The target was a metallo-beta-lactamase from Bacteroidota: MKTKITILLSALILMSSCQPSIEDTVDLNVQNWIHGSQNCENNIDPPIQVVKYNSNTYILRQNKCINYEAPFMFLFFGENKALLMDTGATQEDDIFPLYETVNKIINDWSKKNGEVELIVAHTHKHGDHYAGDGQFKGKPNTSVIGLEVNDVQDFFKIANWPEEVVDYDLGNRMMKIIPIPGHQASSIAVYDTSTKILLTGDTFYPGRLYINDWIAFKMSIERLVKFTDINEVSTILGNHIEMTQTAGVDYPMGSIYQPKEHQLPLSVLTLKELSSTLTKLGDTPTKQIHDSFIIYPVD

The starting design was a 73-residue minibinder: MSLEDINPRERRILVALLKRIRKKQGGDGEFDLLDPKVWDDLSSNERVLLEEFLEGMKQNPDEYMEFLRKVLE

The two are predicted to dock like this:
Amino acid sequence: MKTKITILLSALILMSSCQPSIEDTVDLNVQNWIHGSQNCENNIDPPIQVVKYNSNTYILRQNKCINYEAPFMFLFFGENKALLMDTGATQEDDIFPLYETVNKIINDWSKKNGEVELIVAHTHKHGDHYAGDGQFKGKPNTSVIGLEVNDVQDFFKIANWPEEVVDYDLGNRMMKIIPIPGHQASSIAVYDTSTKILLTGDTFYPGRLYINDWIAFKMSIERLVKFTDINEVSTILGNHIEMTQTAGVDYPMGSIYQPKEHQLPLSVLTLKELSSTLTKLGDTPTKQIHDSFIIYPVD
Amino acid sequence: MSLEDINPRERRILVALLKRIRKKQGGDGEFDLLDPKVWDDLSSNERVLLEEFLEGMKQNPDEYMEFLRKVLE
């Protein structure tokens, strides 16, 4: 009977090692986002929605009643650094208390996990993604990264823009920084190896994909697809929602009430749909409506 | 294209944008919508609206200059 007990103990050890430390996560496919109001004077939504994705990952959305762009922002914690991606569309902290909101999250997190440096970086250089930077400049243990290609290259140590992918470690949380120019020259994607989330900013999201440099955009999407062939991606998150739940239908520009928004996540399959379409369209900028996004060249 | 063809929502965004540009340029100087620094800070939606405005101004300069004068004063 001793041999059967030894086998049972070995099976218990194997069963314990087969149960990884998986935190409960929010199902982003059914997440309720604040989406503005028919009457913003009566809006009861917070100025910033905070969603705790897991213990080390937060997703924020600006209230559309403050600014109709209503961008998303992302906060990642490692052991040494917190990374905030984007600062929204509003400078004034009395209307849009972004630093106060982020600092509260950091203080609460640090009680359990220790102090971190806050790094403020950006998906790209458009006014609705960096307007809140002034709230962070000069704050304790906080660094705000510059917006130009050279600033991004210098900080992340990207020698060969835009082809080089680099690692950026938050402390036992490796991020990969991927240049994706085309929507805007300094555009980057951020891949989190912990959650497998790929952040794509305004390059790929459920909306009007405004393309300033058609050739650069095509090449950037192609590099993203190649990245997803090698690295598992759980979901792709952009920084706006402009599409509705109805395939191929977007909310009008400047909409302040979007009760039937498309879900925020896009899939690798949808990214490959975009890449395939861009290849077929060739070198001539062409507007095209898809179920979950609109290819929207500008100029 | 006439300014009447711009829907009220887009017109409000355009008005707010033009006032913001005027404020950033100091108010009393030449109002220059072609200044690259104007374009650096825009969102994608603001870029689209400003491009449409400039195109409309080429086609209907008197109407657009009158609109601009009213918005800025």

The site was built mostly from target loops, including Y68 and E69, the stretch from H126 to D128, and M253 and G254, with Y210 contributed by a strand and Y130 by a helix. The binder met it with two helices and the loop leading into the second. All structures and binding outcomes described here were computed, and none was measured.

The first design combined E10D and I13H in the binder's first helix. E10 had only grazed the target's M253, while I13 rested against Y68 and G254. Swapping in the pair was predicted to leave a much weaker binder. D10 still grazed M253, and H13 kept isoleucine's partners while adding a hydrogen bond to the G254 backbone. Farther away, the binder's V48 lost M253. A polar ring may suit this spot poorly, but the contacts did not clearly explain so large a drop.

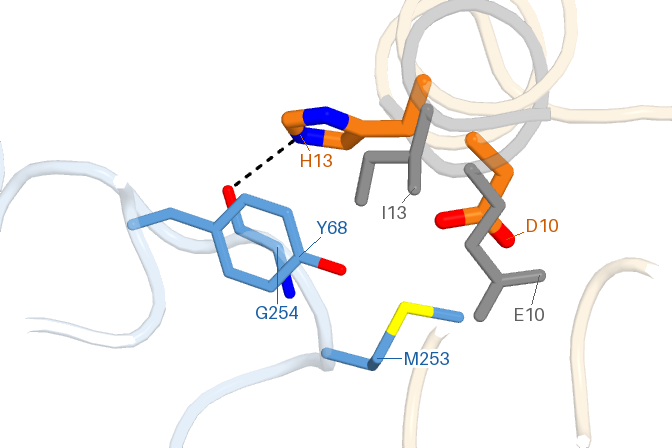
I13H and E10D near the target's Y68, M253 and G254, with old side chains in gray, new ones in orange and target residues in blue. Here and below, any dashes link polar atoms that lie close in one sampled model; the discussion ignores those that don't recur across predictions.

Next came N45F in the second helix, where asparagine had nestled among the target's Y68, E69, Y210 and M253, hydrogen bonding to E69 and Y210. Predicted binding deteriorated sharply versus the parent sequence. The binder could no longer be placed reliably on the target. Phenylalanine is rigid and cannot make those hydrogen bonds, so it probably fitted badly among the polar groups.

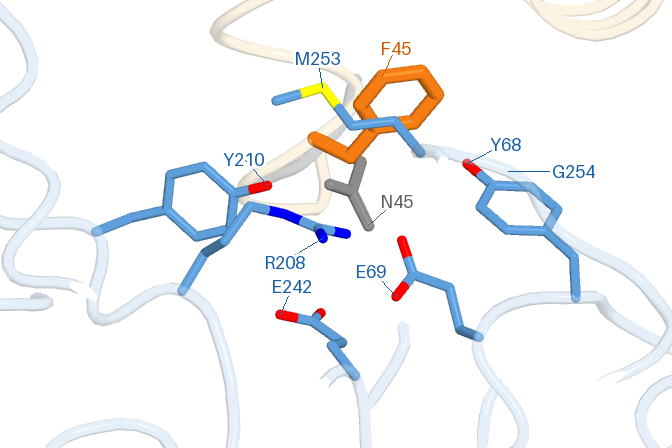
N45F among the target's Y68, E69, Y210 and M253.

L42F was then paired with E51R. The binder's loop residue L42 had brushed the target's H126 and G127, and E51, in the second helix, sat near the like-charged D299. In this binder, the mutations made little difference to predicted binding. F42 formed a backbone-to-backbone hydrogen bond with G127, and R51 lay against V298. Removing the apparent repulsion brought no evident benefit, and the parent sequence was retained.

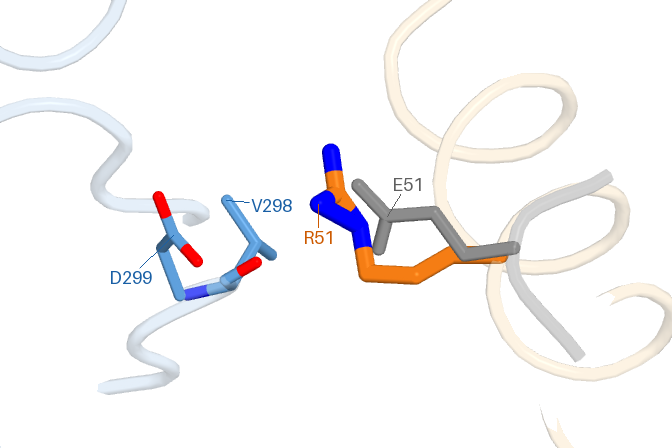
E51R beside the target's V298 and D299.

Another design joined R9E with N45R. In the first helix, R9 had leaned on the target's G254, while N45 held its hydrogen bonds to E69 and Y210. These substitutions were predicted to give a stronger binder, which became the parent sequence. E9 stayed against G254. R45 formed salt bridges with the target's E69, D128, D202 and E242 and hydrogen bonds with Y205 and H240, while still lying against Y210 and M253. The binder's R12 also gained a hydrogen bond to the G254 backbone, although D40 lost its salt bridge to the target's K125. A long, positive side chain reaching an acidic pocket was the likeliest source of the gain, though the two mutations were not separated.

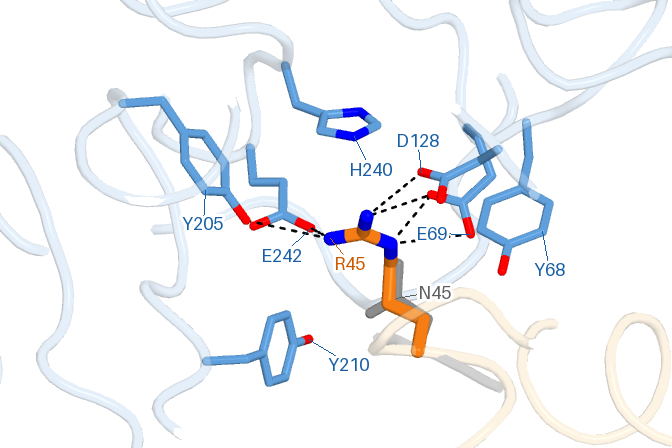
N45R with the target's E69, D128, Y205, Y210, H240 and E242.

L42I and R45V together altered the leucine that skimmed the target's H126 and G127 and the arginine in the acidic pocket. Modelled binding fell below that of the parent sequence. I42 behaved much like leucine, but V45 touched only Y68 and M253. The binder's D40 regained the target's K125, while R12 lost its bond to G254. Valine is short and uncharged, so the missing salt bridges in the pocket plausibly accounted for the decline.

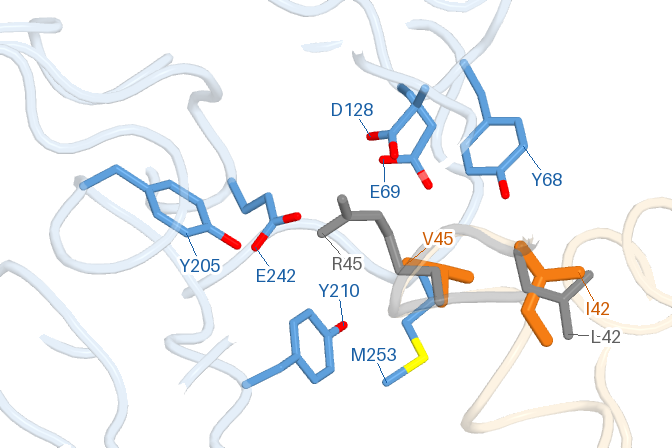
R45V and L42I, with target residues including Y68, E69, D128, E242 and M253.

D40A and R45A followed, changing a loop aspartate that lay just within reach of the target's K125 and Y130, along with the pocket arginine. The double mutation greatly reduced predicted binding. No dependable bound arrangement emerged. Alanine presumably left the pocket unfilled, although D40A may have contributed by changing the loop's shape.

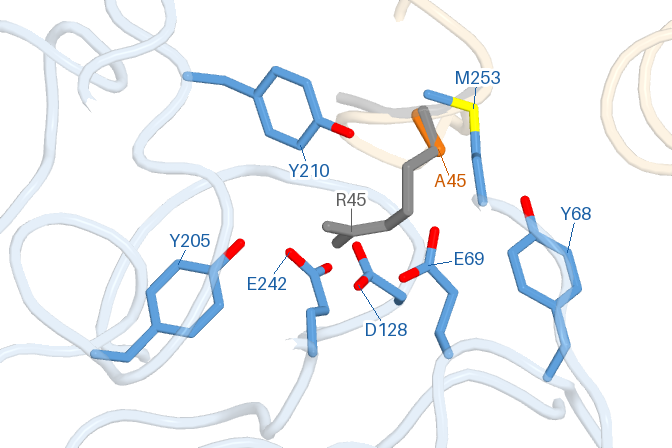
R45A amid the target's E69, D128, Y205, Y210 and E242.

The next design introduced two lysines, E10K and R45K, replacing the glutamate at the edge of the target's M253 and the arginine that bridged its acidic residues. The result was expected to be a far weaker binder. K10 remained peripheral. K45 kept salt bridges to E69 and E242 but lacked those to D128 and D202, lost the hydrogen bonds to Y205 and H240, and sat near the target's positive R208. Charge alone seemed insufficient, perhaps because arginine's broad guanidinium group can engage more partners than lysine's amine. E10K could also have shared the blame.

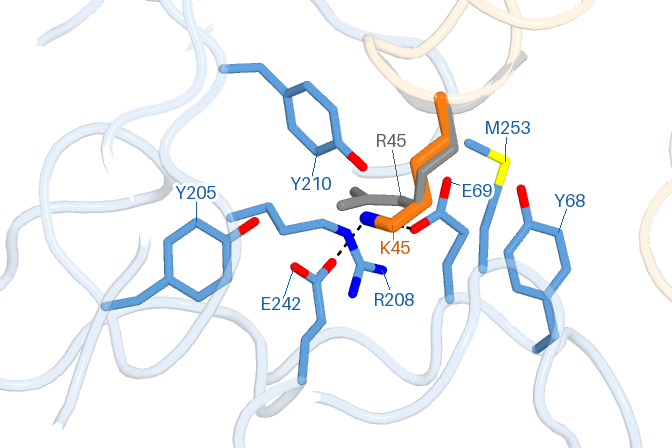
R45K near the target's E69, Y205, R208, Y210 and E242.

L49S and E51D both lay in the second helix, where L49 had rested on the target's M253 and E51 was close to D299. Predicted binding held roughly steady, and the parent sequence stayed in place. Neither new residue kept a persistent contact, while the binder's E9 picked up a hydrogen bond to the target's S255 backbone. Both positions appeared secondary, unless small losses and gains had cancelled.

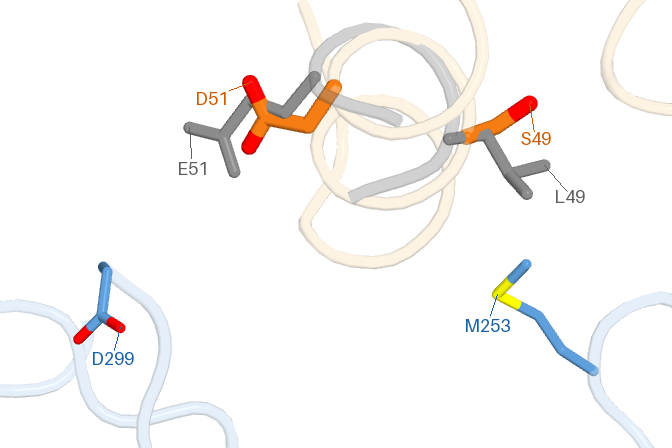
E51D and L49S with the target's D299 and M253.

R47E reversed the charge of a second-helix residue that had no lasting contact with the target. In this binder, it boosted predicted binding and was carried forward. E47 lay against the target's H126 and hydrogen bonded to it. The binder's D41 settled against Y130 while giving up a backbone bond to G127, which L42 now engaged. As the only mutation, R47E earned the credit, probably because a carboxylate is a good acceptor for a histidine NH.

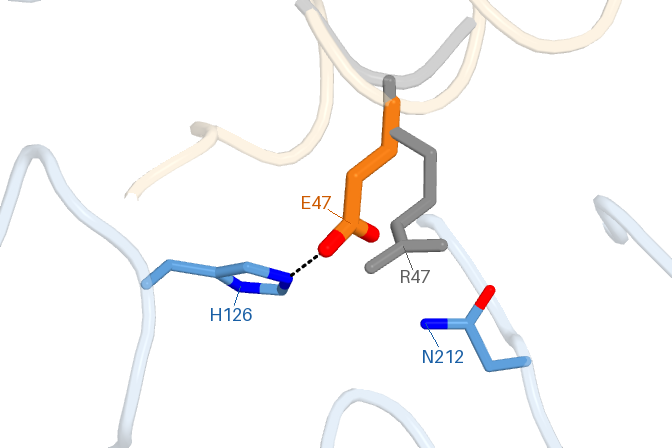
R47E near the target's H126 and N212.

L42Y changed the loop leucine whose backbone was now bonded to the target's G127. Putting tyrosine there was predicted to make a much poorer binder. The backbone bond survived, and the binder's D40 recovered its salt bridge to K125, but R12 and I13 both lost hold of the target's G254. Since phenylalanine had been tolerated in an earlier background, ring size alone was an unconvincing explanation. The hydroxyl may have disturbed how the helices sat, but the local contacts left the cause open.

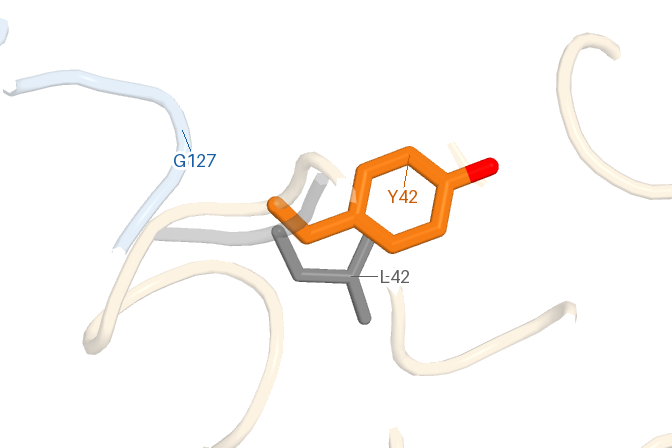
L42Y beside the target's G127.

N7T and I13V came next. N7, in the loop before the first helix, had scarcely reached the target's M253, whereas I13 lay against Y68, M253 and G254. Computed binding improved, and this design became the parent sequence. T7 made no regular contact, V13 kept only Y68, and the binder's E9 gained the target's P252. A smaller hydrophobic residue may have let the helix settle more comfortably, but the contacts offered little explanation and neither mutation was tested alone.

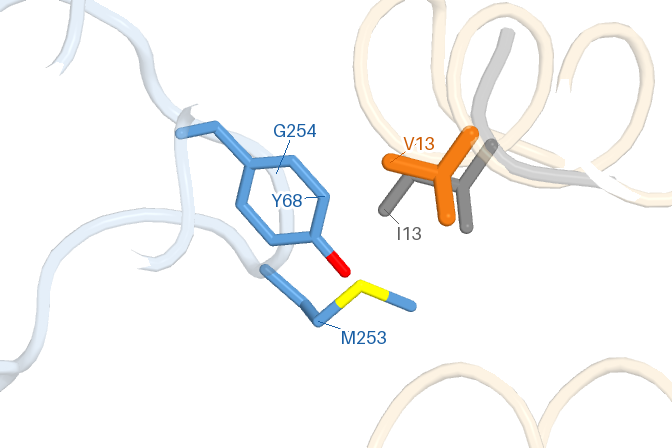
I13V near the target's Y68, M253 and G254.

S44H replaced a second-helix serine that hydrogen bonded to the target's H126 and H183 and touched Y210. This mutation cut predicted binding severely. H44 pressed against those residues and V298, but both hydrogen bonds disappeared. Next door, the binder's R45 lost its salt bridge to D202 and its hydrogen bond to H240, and came near the target's R208. The ring was probably too bulky and pushed the arginine out of position.

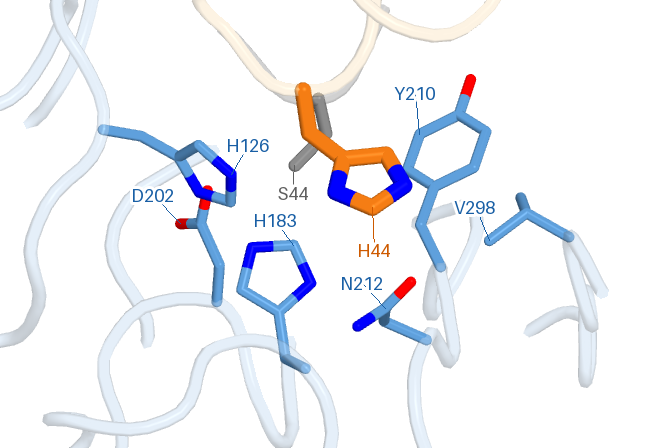
S44H among the target's H126, H183, D202, Y210 and V298.

D41H was combined with E46I. In the loop, D41 had lain against the target's Y130 and hydrogen bonded to it, while E46, in the second helix, made only glancing contact with Y68. Exchanging both was predicted to leave a far weaker binder. Its placement on the target became uncertain, so no new contacts could be assigned. Losing the aspartate's bond to Y130 was a plausible cause, though E46I could not be excluded.

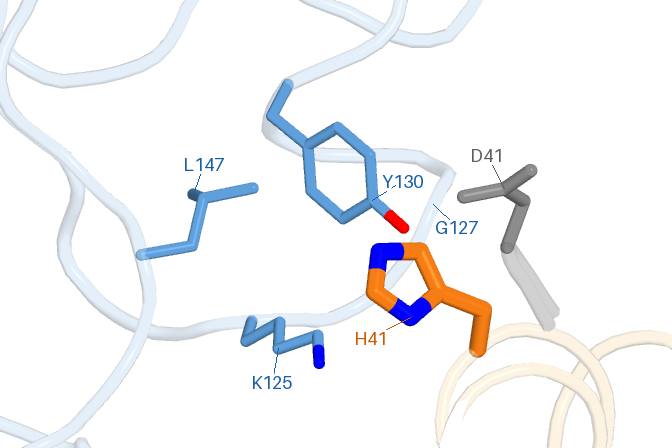
D41H laid onto the earlier design's pose, near the target's K125, G127 and Y130.

R12M and L42R changed two residues that bonded to the target's backbone, R12 at G254 and L42 at G127. Predicted binding dropped steeply versus the parent sequence. M12 merely brushed G254 and I256. R42 kept the G127 bond, but the binder's D41 lost Y130, which bonded to the backbone of D40 instead. Methionine's inability to replace arginine's hydrogen bond and a disturbed loop could each have mattered.

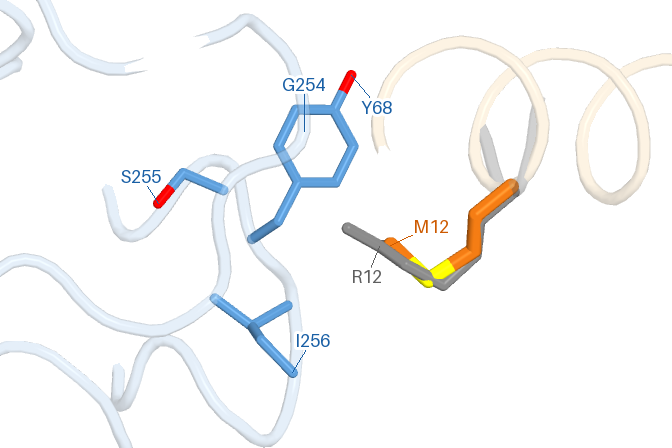
R12M near the target's G254, S255 and I256.

The best design overall carried N7T, R9E, I13V, N45R and R47E. It had a confidently modelled interface and was predicted to bind far better than the start: MSLEDITPEERRVLVALLKRIRKKQGGDGEFDLLDPKVWDDLSSREEVLLEEFLEGMKQNPDEYMEFLRKVLE

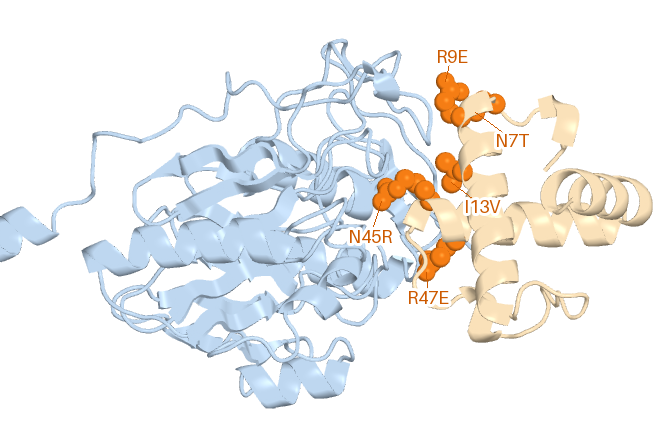
The final complex, with the target in pale blue, the binder in pale orange and side chains differing from the start as orange spheres.

The predictions favored a binder anchored by arginine at position 45, reaching the target's E69, D128, D202 and E242. Around it they favored a small hydrogen-bonding serine at 44 for H126 and H183, and glutamate at 47 for H126. The binder's loop held on through S43 to the target's E69, L42 to G127 and D41 to Y130. In the first helix, the preferred combination had a compact hydrophobic residue at 13 against Y68, with E9 and R12 at G254. Positions 49 and 51 looked more forgiving. The clearest things to avoid were phenylalanine at 45, histidine at 44 and tyrosine at 42. Designs that shortened R45 or replaced it with lysine, or that altered E10, R12 or D41, were also predicted to bind less well, although each carried a second mutation.